Researcher: The target is rhodanese, a thiosulfate sulfurtransferase from Enterobacteriaceae. Its site combines helices, loops and a little strand.

Target sequence: MSTSFFVAADWLAEHIDDPEIQIIDARMAPAGQEALRDMAAEYRAGHVPNALFFDIEALSDHTSPLPHMMPRAEAFAVAMRELGVCSDKHLVVYDEGNLFSAPRAWWMLRTFGVEKVSILAGGLEGWRRDETAAGTRDAGGGRRGIRRAVRSSTN

Starting binder, a 66-residue minibinder: MIKERIKFLEKIKKKAGKKAKKMIKYIIKELKKFENLEDDNPELDIIFEKLYAYYKPLLKKVLKSQ

Predicted complex (target, then binder):
Amino acid sequence: MSTSFFVAADWLAEHIDDPEIQIIDARMAPAGQEALRDMAAEYRAGHVPNALFFDIEALSDHTSPLPHMMPRAEAFAVAMRELGVCSDKHLVVYDEGNLFSAPRAWWMLRTFGVEKVSILAGGLEGWRRDETAAGTRDAGGGRRGIRRAVRSSTN
Amino acid sequence: MIKERIKFLEKIKKKAGKKAKKMIKYIIKELKKFENLEDDNPELDIIFEKLYAYYKPLLKKVLKSQ
């Protein structure tokens, strides 16, 4: 009965170009830093290869008296279509690694019908640490490098 | 557990002023959406703890603004 809701960075790296996987950048500024950080700008500056930016603030129900409440289903569906999210694929969600916002995005996606959603353990920080340890040079273009499963860990 | 956190919020809601009570009700409504998930999965326990922590600062602001 055990189900894993987290995936390791090594696993994701091996599947980075799998067309059945979509990667979701769900970073939010930590509480108290909202005015100091622009997460969309940080996404444009660098993200896990192929990741789509899931803007929790923009996707929230703004008619609620509290920020970041669940959106209406129709609005969410439109936003997902515009983002290119396919509900029948395996979505892998990440934040910085502090689990501040990835669990929220995970739940939003499940609430609106995505059945296979996982969280990247260690988030972007863990991903970058593994990337540096592997000697990968990603020139900041957002495209994954030439690192393939064939080359990396089978030695 | 999510159920225990909801029970706690219900207690606080009873004591809250009208504005805070309405906002606590919204937080409870959001948390209740998680009640139907399996309770015995350790990874889900982590996810629920983080979801509750996500709403905790909002709750504190609501209670202070009474």
């Amino acid at each position: 009965m055990s189900t894993s809701f987290f995936v390791a960075a090594d696993w994701l790296a091996e599947h980075i170009d799998d067309p059945e996987i979509q990667i979701i950048d769900a970073r939010m500024a930590p509480a108290g830093q909202e005015a100091l950080r622009d997460m969309a700008a940080e996404y444009r500056a660098g993200h896990v290869p192929n990741a789509l930016f899931f803007d929790i603030e923009a996707l929230s129900d703004h008619t609620s008296p509290l920020p970041h409440m669940m959106p209406r289903a129709e609005a969410f569906a439109v936003a997902m279509r515009e983002l290119g999210v396919c509900s029948d694929k395996h979505l892998v969600v990440y934040d910085e690694g502090n689990l501040f916002s990835a669990p929220r995005a995970w739940w939003m996606l499940r609430t609106f019908g995505v059945e296979k959603v996982s969280i990247l353990a260690g988030g972007l920080e863990g991903w970058r640490r593994d990337e540096t340890a592997a000697g990968t040079r990603d020139a900041g273009g957002g495209r994954r490098g030439i690192r393939r499963a064939v080359r990396s860990s089978t030695n | 557990m999510i159920k225990e956190r909801i029970k706690f919020l219900e207690k606080i809601k009873k004591k809250a002023g009208k504005k805070a009570k309405k906002m606590i009700k919204y937080i409870i409504k959001e948390l209740k959406k998680f009640e139907n998930l399996e309770d015995d999965n350790p990874e889900l326990d982590i996810i629920f703890e983080k979801l509750y922590a996500y709403y905790k600062p909002l709750l504190k602001k609501v209670l202070k603004s009474q």

Modeller: All structures and binding effects here are computed, not measured. Mutations are in the binder, and the residues they touch are the target's. Each design is compared with the baseline, the best so far.

Researcher: Y26 grazes M69, and loop residue N41 grazes T3 and F5. Give me a call on Y26→I with N41→M: keep, cut, or indifferent?

Modeller: Cut; predicted binding worsens. No reliable pose emerges, and such faint contacts don't explain why.

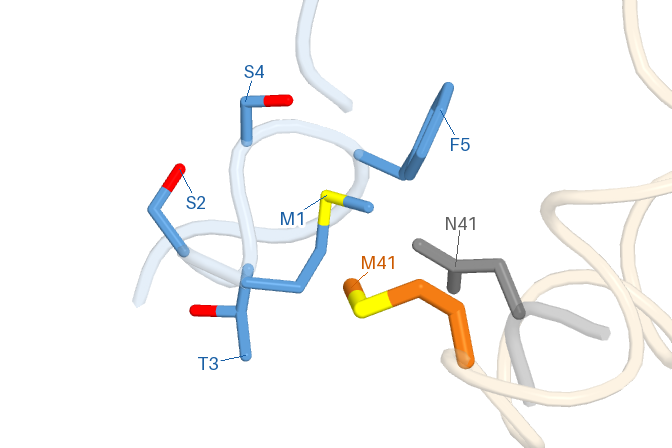
N41→M near target T3 and F5, with the old side chain gray, the new orange and target residues blue. The close-ups each come from a single predicted structure, whose polar contacts are dashed; the description keeps to bonds found in a majority of the models.

Researcher: K50, in helix 3, rests on L99 and P103. With K50→R, would the complex be more or less stable?

Modeller: About equally stable, as modelled. Arginine keeps both contacts and hydrogen-bonds to the backbone of N98 and L99, perhaps merely replacing bonds to water. The baseline stays.

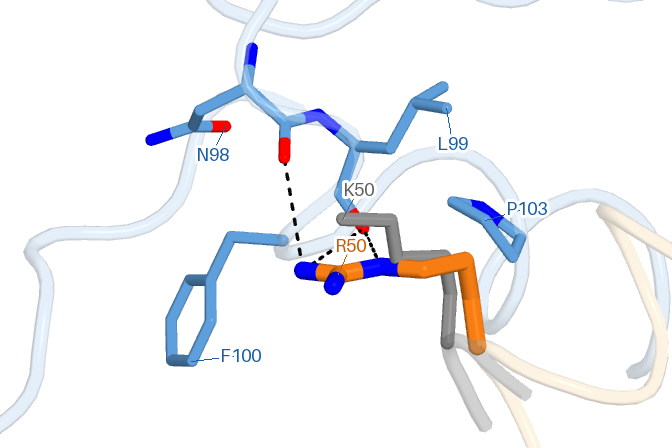
K50→R beside target N98, L99 and P103.

Researcher: M23, in helix 2, touches L66, and Y54 lies against M28, H68 and R104, hydrogen-bonding to H68. With M23→Y, K50→H and Y54→F, is binding tightened or loosened?

Modeller: Tightened, by the look of the prediction, so this becomes the baseline. Y23 covers L66, P67 and M69 and bonds to P67's backbone. H50 and F54 keep the old packing, without the H68 bond. Broader loop coverage may help, though no mutation is isolated.

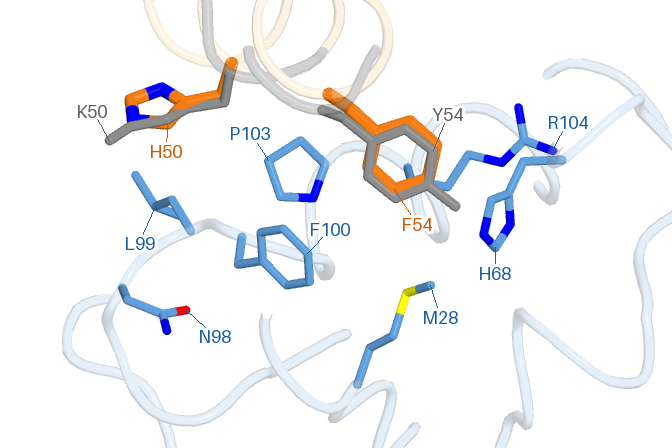
Y54→F and K50→H among target M28, H68, L99, P103 and R104.

Researcher: Y26 now touches M69 and bonds to M70's backbone, F34 meets W107, and L51 meets R104 and W107. Your call on Y26→N, F34→Y and L51→F?

Modeller: Cut; predicted binding worsens sharply, with no dependable pose. Losing a ring at 26 or crowding W107 could be responsible.

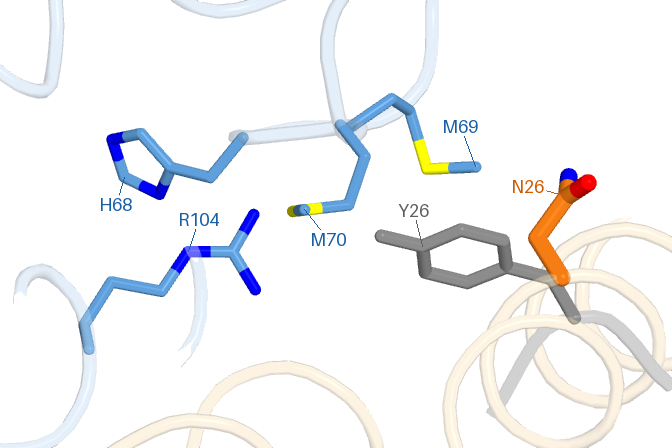
Y26→N near target H68, M69 and M70.

Researcher: Y23 covers L66, P67 and M69, E30 hydrogen-bonds to W107, and N41 touches F5. Would Y23→W, E30→W and N41→Y make the complex more or less stable?

Modeller: Less stable, in the model. W30 meets W107 and T111, and Y41 meets F5, but W23 retains only M69, and binder E43 loses its bonds to the target backbone. The bulkier rings may unseat the binder.

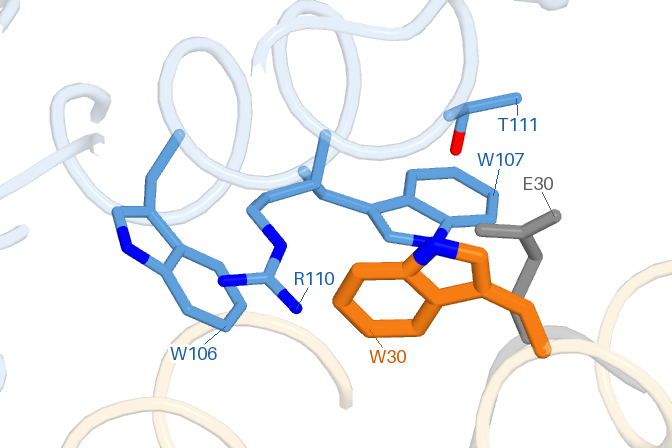
E30→W near target W107 and T111, with the old binder laid onto the new pose.

Researcher: E43 lies against F5 and F6 and bonds to their backbone; E30 and F34 contact W107. Do E30→M, F34→Y and E43→Q tighten or loosen binding?

Modeller: They loosen it greatly, by prediction, leaving no trustworthy pose. Glutamine may accept those backbone bonds less well, but F34→Y also recurs here.

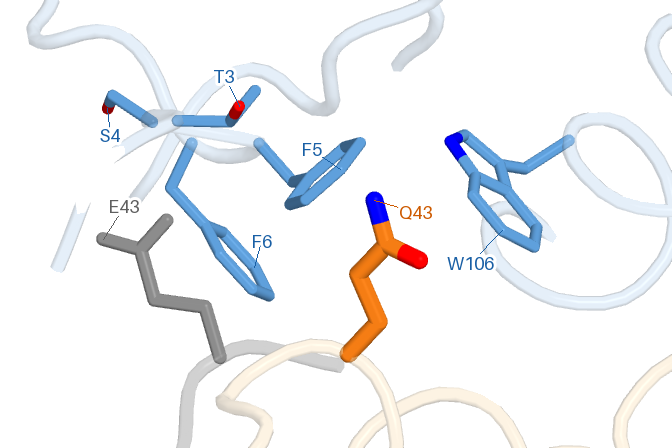
E43→Q near target F5 and F6, laid onto the earlier pose.

Researcher: F34 sits on W107, and F54 on M28, H68 and R104. Keep or cut F34→D with F54→D?

Modeller: Cut; predicted binding is far worse, and placement is uncertain. Small charged groups probably cannot replace the rings' packing.

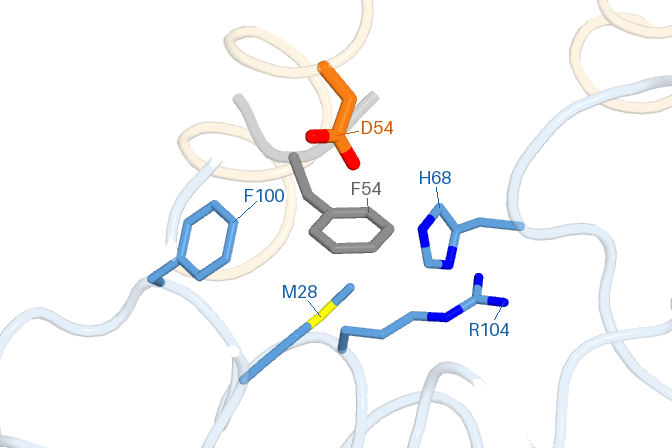
F54→D near target M28, H68 and R104, laid onto the earlier pose.

Researcher: Y55 hydrogen-bonds to R104. With Y55→L, is the complex more or less stable?

Modeller: Less stable, computationally. Leucine reaches W107 but has no hydroxyl for R104, and binder E30 loses its W107 bond. Extra nonpolar contact apparently fails to repay those losses.

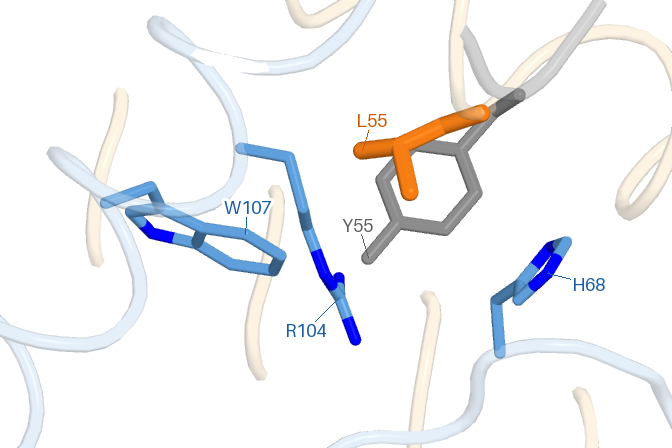
Y55→L near target R104 and W107.

Researcher: E43 holds F5 and F6, L44 touches F5 and W106, and L51 touches R104 and W107. Tightened or loosened with E43→Q, L44→I and L51→E?

Modeller: Much loosened, the prediction suggests, with no settled pose. Burying a charge against W107 is one plausible cost.

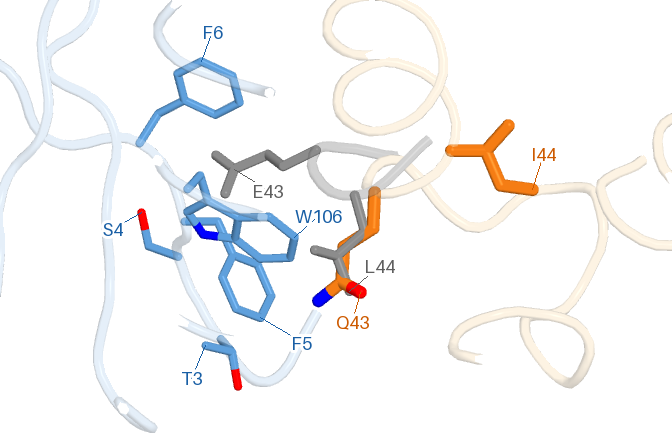
E43→Q and L44→I near target F5, F6 and W106, laid onto the earlier pose.

Researcher: F48, in helix 3, has no consistent target contact. Your call on F48→Y?

Modeller: Keep; predicted binding improves, giving a new baseline. Y48 reaches W107, and binder K33 gains a hydrogen bond to T111. The added hydroxyl may help the ring settle at the interface's edge.

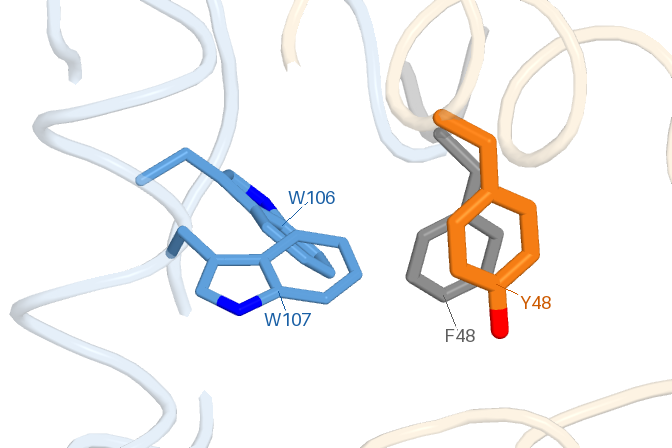
F48→Y beside target W106 and W107.

Researcher: K33 bonds to T111, E43 to the F5 and F6 backbone, and H50 touches L99 and P103. More or less stable with K33→F, E43→Y and H50→L?

Modeller: Far less stable, as computed. F33 moves to W107, while Y43 and L50 keep the old packing. The hydrogen bonds from 33 and 43 vanish, a likely cost.

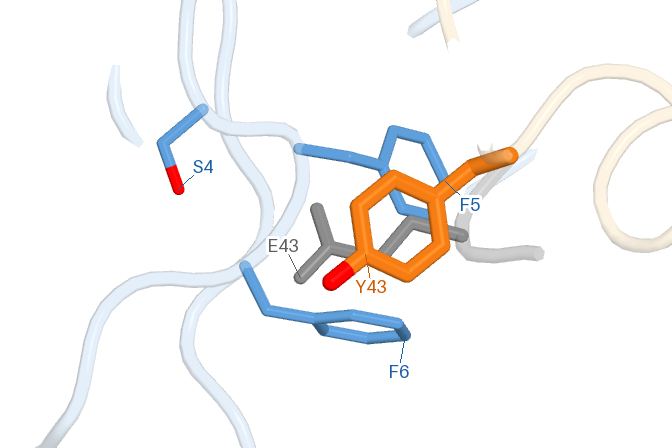
E43→Y beside target S4, F5 and F6.

Researcher: L51 meets R104 and W107, Y55 bonds to R104, and V62 touches L66 and P67. Do L51→V, Y55→Q and V62→A tighten or loosen binding?

Modeller: They loosen it greatly, going by the model. V51 touches P103 and W107, Q55 only brushes R104, and A62 loses contact. The smaller side chains probably leave gaps.

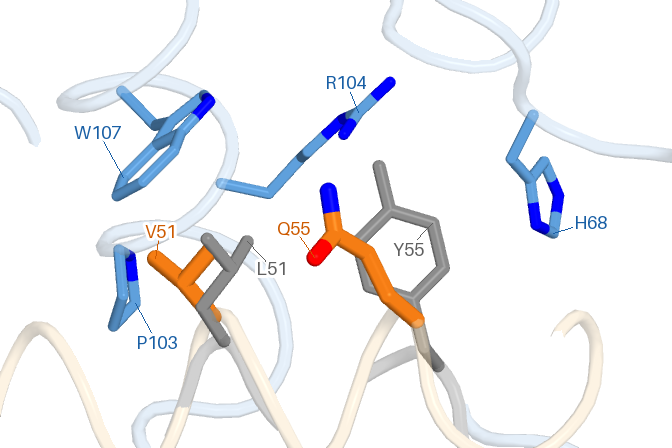
L51→V and Y55→Q near target P103, R104 and W107.

Researcher: E30 makes a backbone hydrogen bond with W107, and F54 nestles among M28, H68, F100 and R104. Keep or cut E30→Q with F54→Q?

Modeller: Cut; predicted binding falls steeply. Q30 just rests on W107, and Q54 trades the ring's packing for a bond to F100's backbone, seemingly a poor exchange.

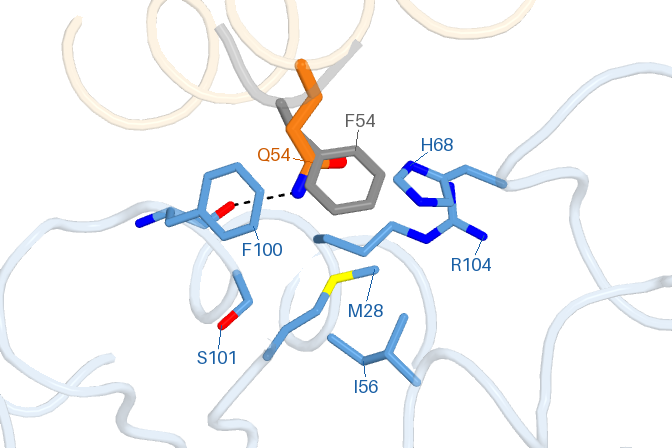
F54→Q among target M28, H68, F100 and R104.

Researcher: K22, in helix 2, leans on L66. More or less stable with K22→E?

Modeller: About equally stable, by prediction, so the baseline stays. Glutamate still touches L66, suggesting this contact depends little on charge.

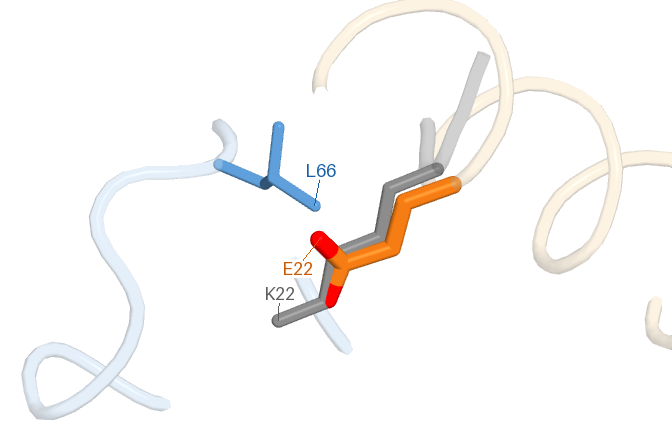
K22→E beside target L66.

Researcher: E30 bonds with W107, and L51 touches R104 and W107. Tightened or loosened with E30→K and L51→M?

Modeller: Loosened, as modelled. M51 adds P103, but K30 only lies against W107, and binder K33 loses its T111 bond. Lysine may be unwelcome near the target's arginines.

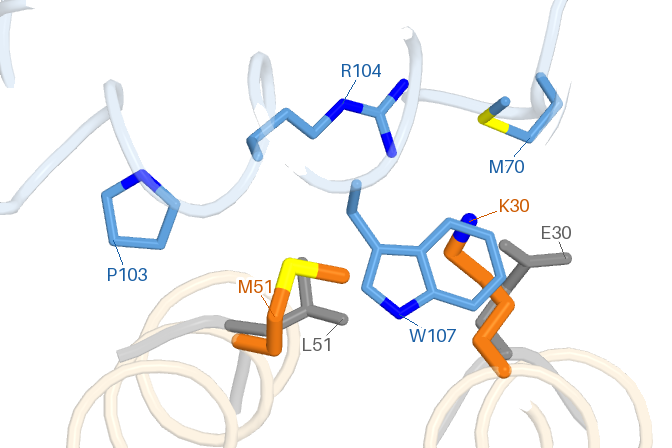
L51→M and E30→K near target P103, R104 and W107.

Researcher: Y23 spans L66, P67 and M69, while loop residue E38 skims F5. Your call on Y23→N with E38→M?

Modeller: Cut; predicted binding worsens. N23 keeps only L66, and M38 makes no lasting contact. Asparagine is probably too short to span the loop and reach P67's backbone.

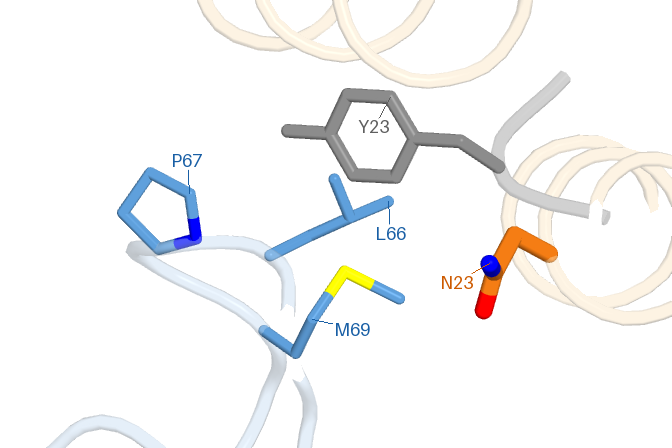
Y23→N beside target L66, P67 and M69.

Researcher: K22 touches L66, K33 bonds to T111, and F54 sits among M28, H68, F100 and R104. More or less stable with K22→S, K33→V and F54→D?

Modeller: Less stable, in the prediction. S22 loses L66, V33 meets W106, W107 and R110, and D54 forms a salt bridge with R104. That pairing apparently cannot offset the lost packing.

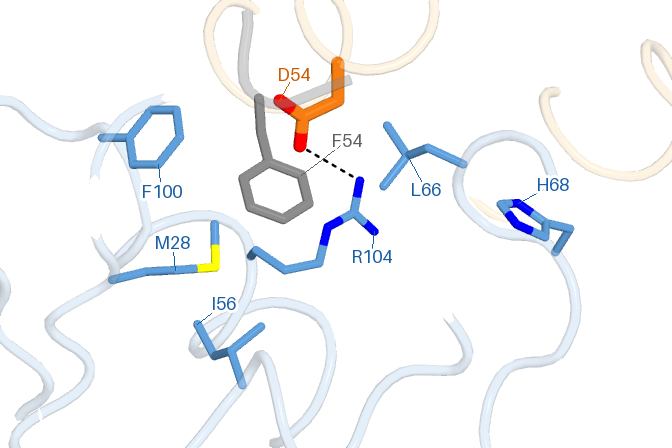
F54→D near target M28, H68 and R104.

Researcher: In helix 3, P57 touches A31, and L58 touches P67 and H68. Tightened or loosened with P57→N and L58→S?

Modeller: Greatly tightened, by the look of the model; this is the new baseline. N57 only brushes A31 and F100, S58 hydrogen-bonds to H68, and binder Y26 gains a bond to H68's backbone. Removing proline may also relax the helix, though the mutations' effects cannot be separated.

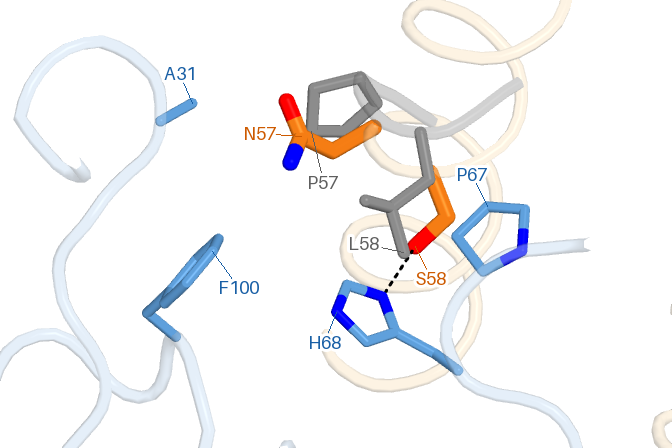
L58→S and P57→N near target A31, P67, H68 and F100.

Researcher: K29 and E49 have no regular target contact, and N41 touches F5. Keep or cut K29→R, N41→D and E49→L?

Modeller: Cut; predicted binding is far worse. R29 stays unengaged, D41 loses F5, and L49 reaches P103 as the pose shifts. The new nonpolar surface may favor a poorer placement.

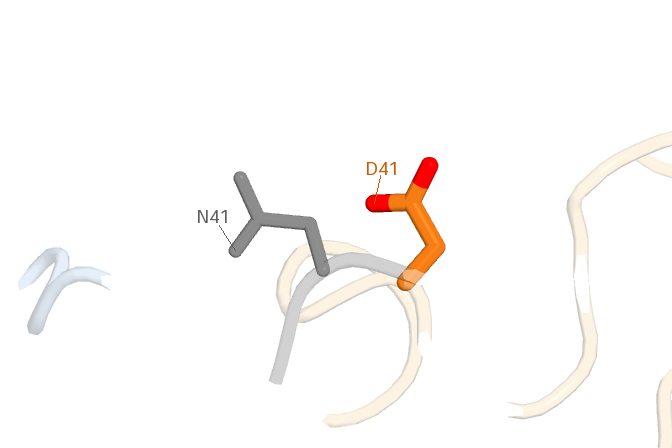
N41→D, with the old binder laid onto the new pose.

Researcher: Which design is best overall?

Modeller: The one carrying M23→Y, F48→Y, K50→H, Y54→F, P57→N and L58→S. It has a confidently modelled interface and is predicted to bind far better than the start.

Final sequence: MIKERIKFLEKIKKKAGKKAKKYIKYIIKELKKFENLEDDNPELDIIYEHLYAFYKNSLKKVLKSQ

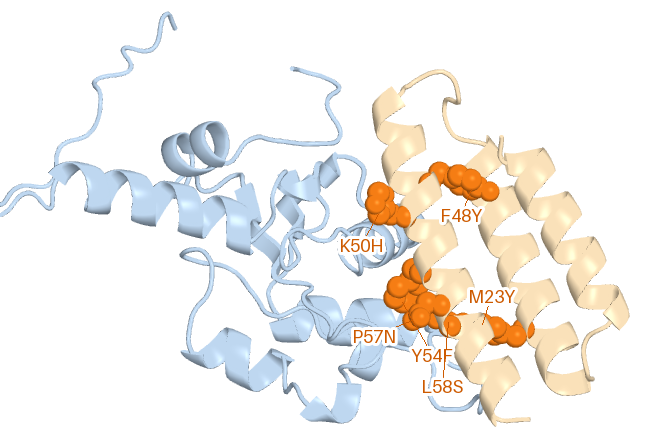
The whole final complex, target pale blue and binder pale orange, with changed side chains as orange spheres.

Researcher: What does this target want from a binder?

Modeller: The predictions favor a nonpolar core: binder F34, L44, I47 and L51 against the target's F5, W106 and W107, with F54 against M28, H68 and R104. Around it, they favor hydrogen bonds from binder Y23 and Y26 to the target's P67–M70 backbone, E43 to the F5 and F6 backbone, E30 to W107, Y55 to R104 and S58 to H68. Tyrosine is preferred to phenylalanine at 48, and position 57 may do better without proline. Binder positions 22 and 50 tolerate some change.

They disfavor small polar replacements for the rings at 23, 26, 34 and 54, charge at 51, and trading hydrogen bonds for nonpolar bulk. Most of these preferences come from combined mutations, so individual contributions remain uncertain.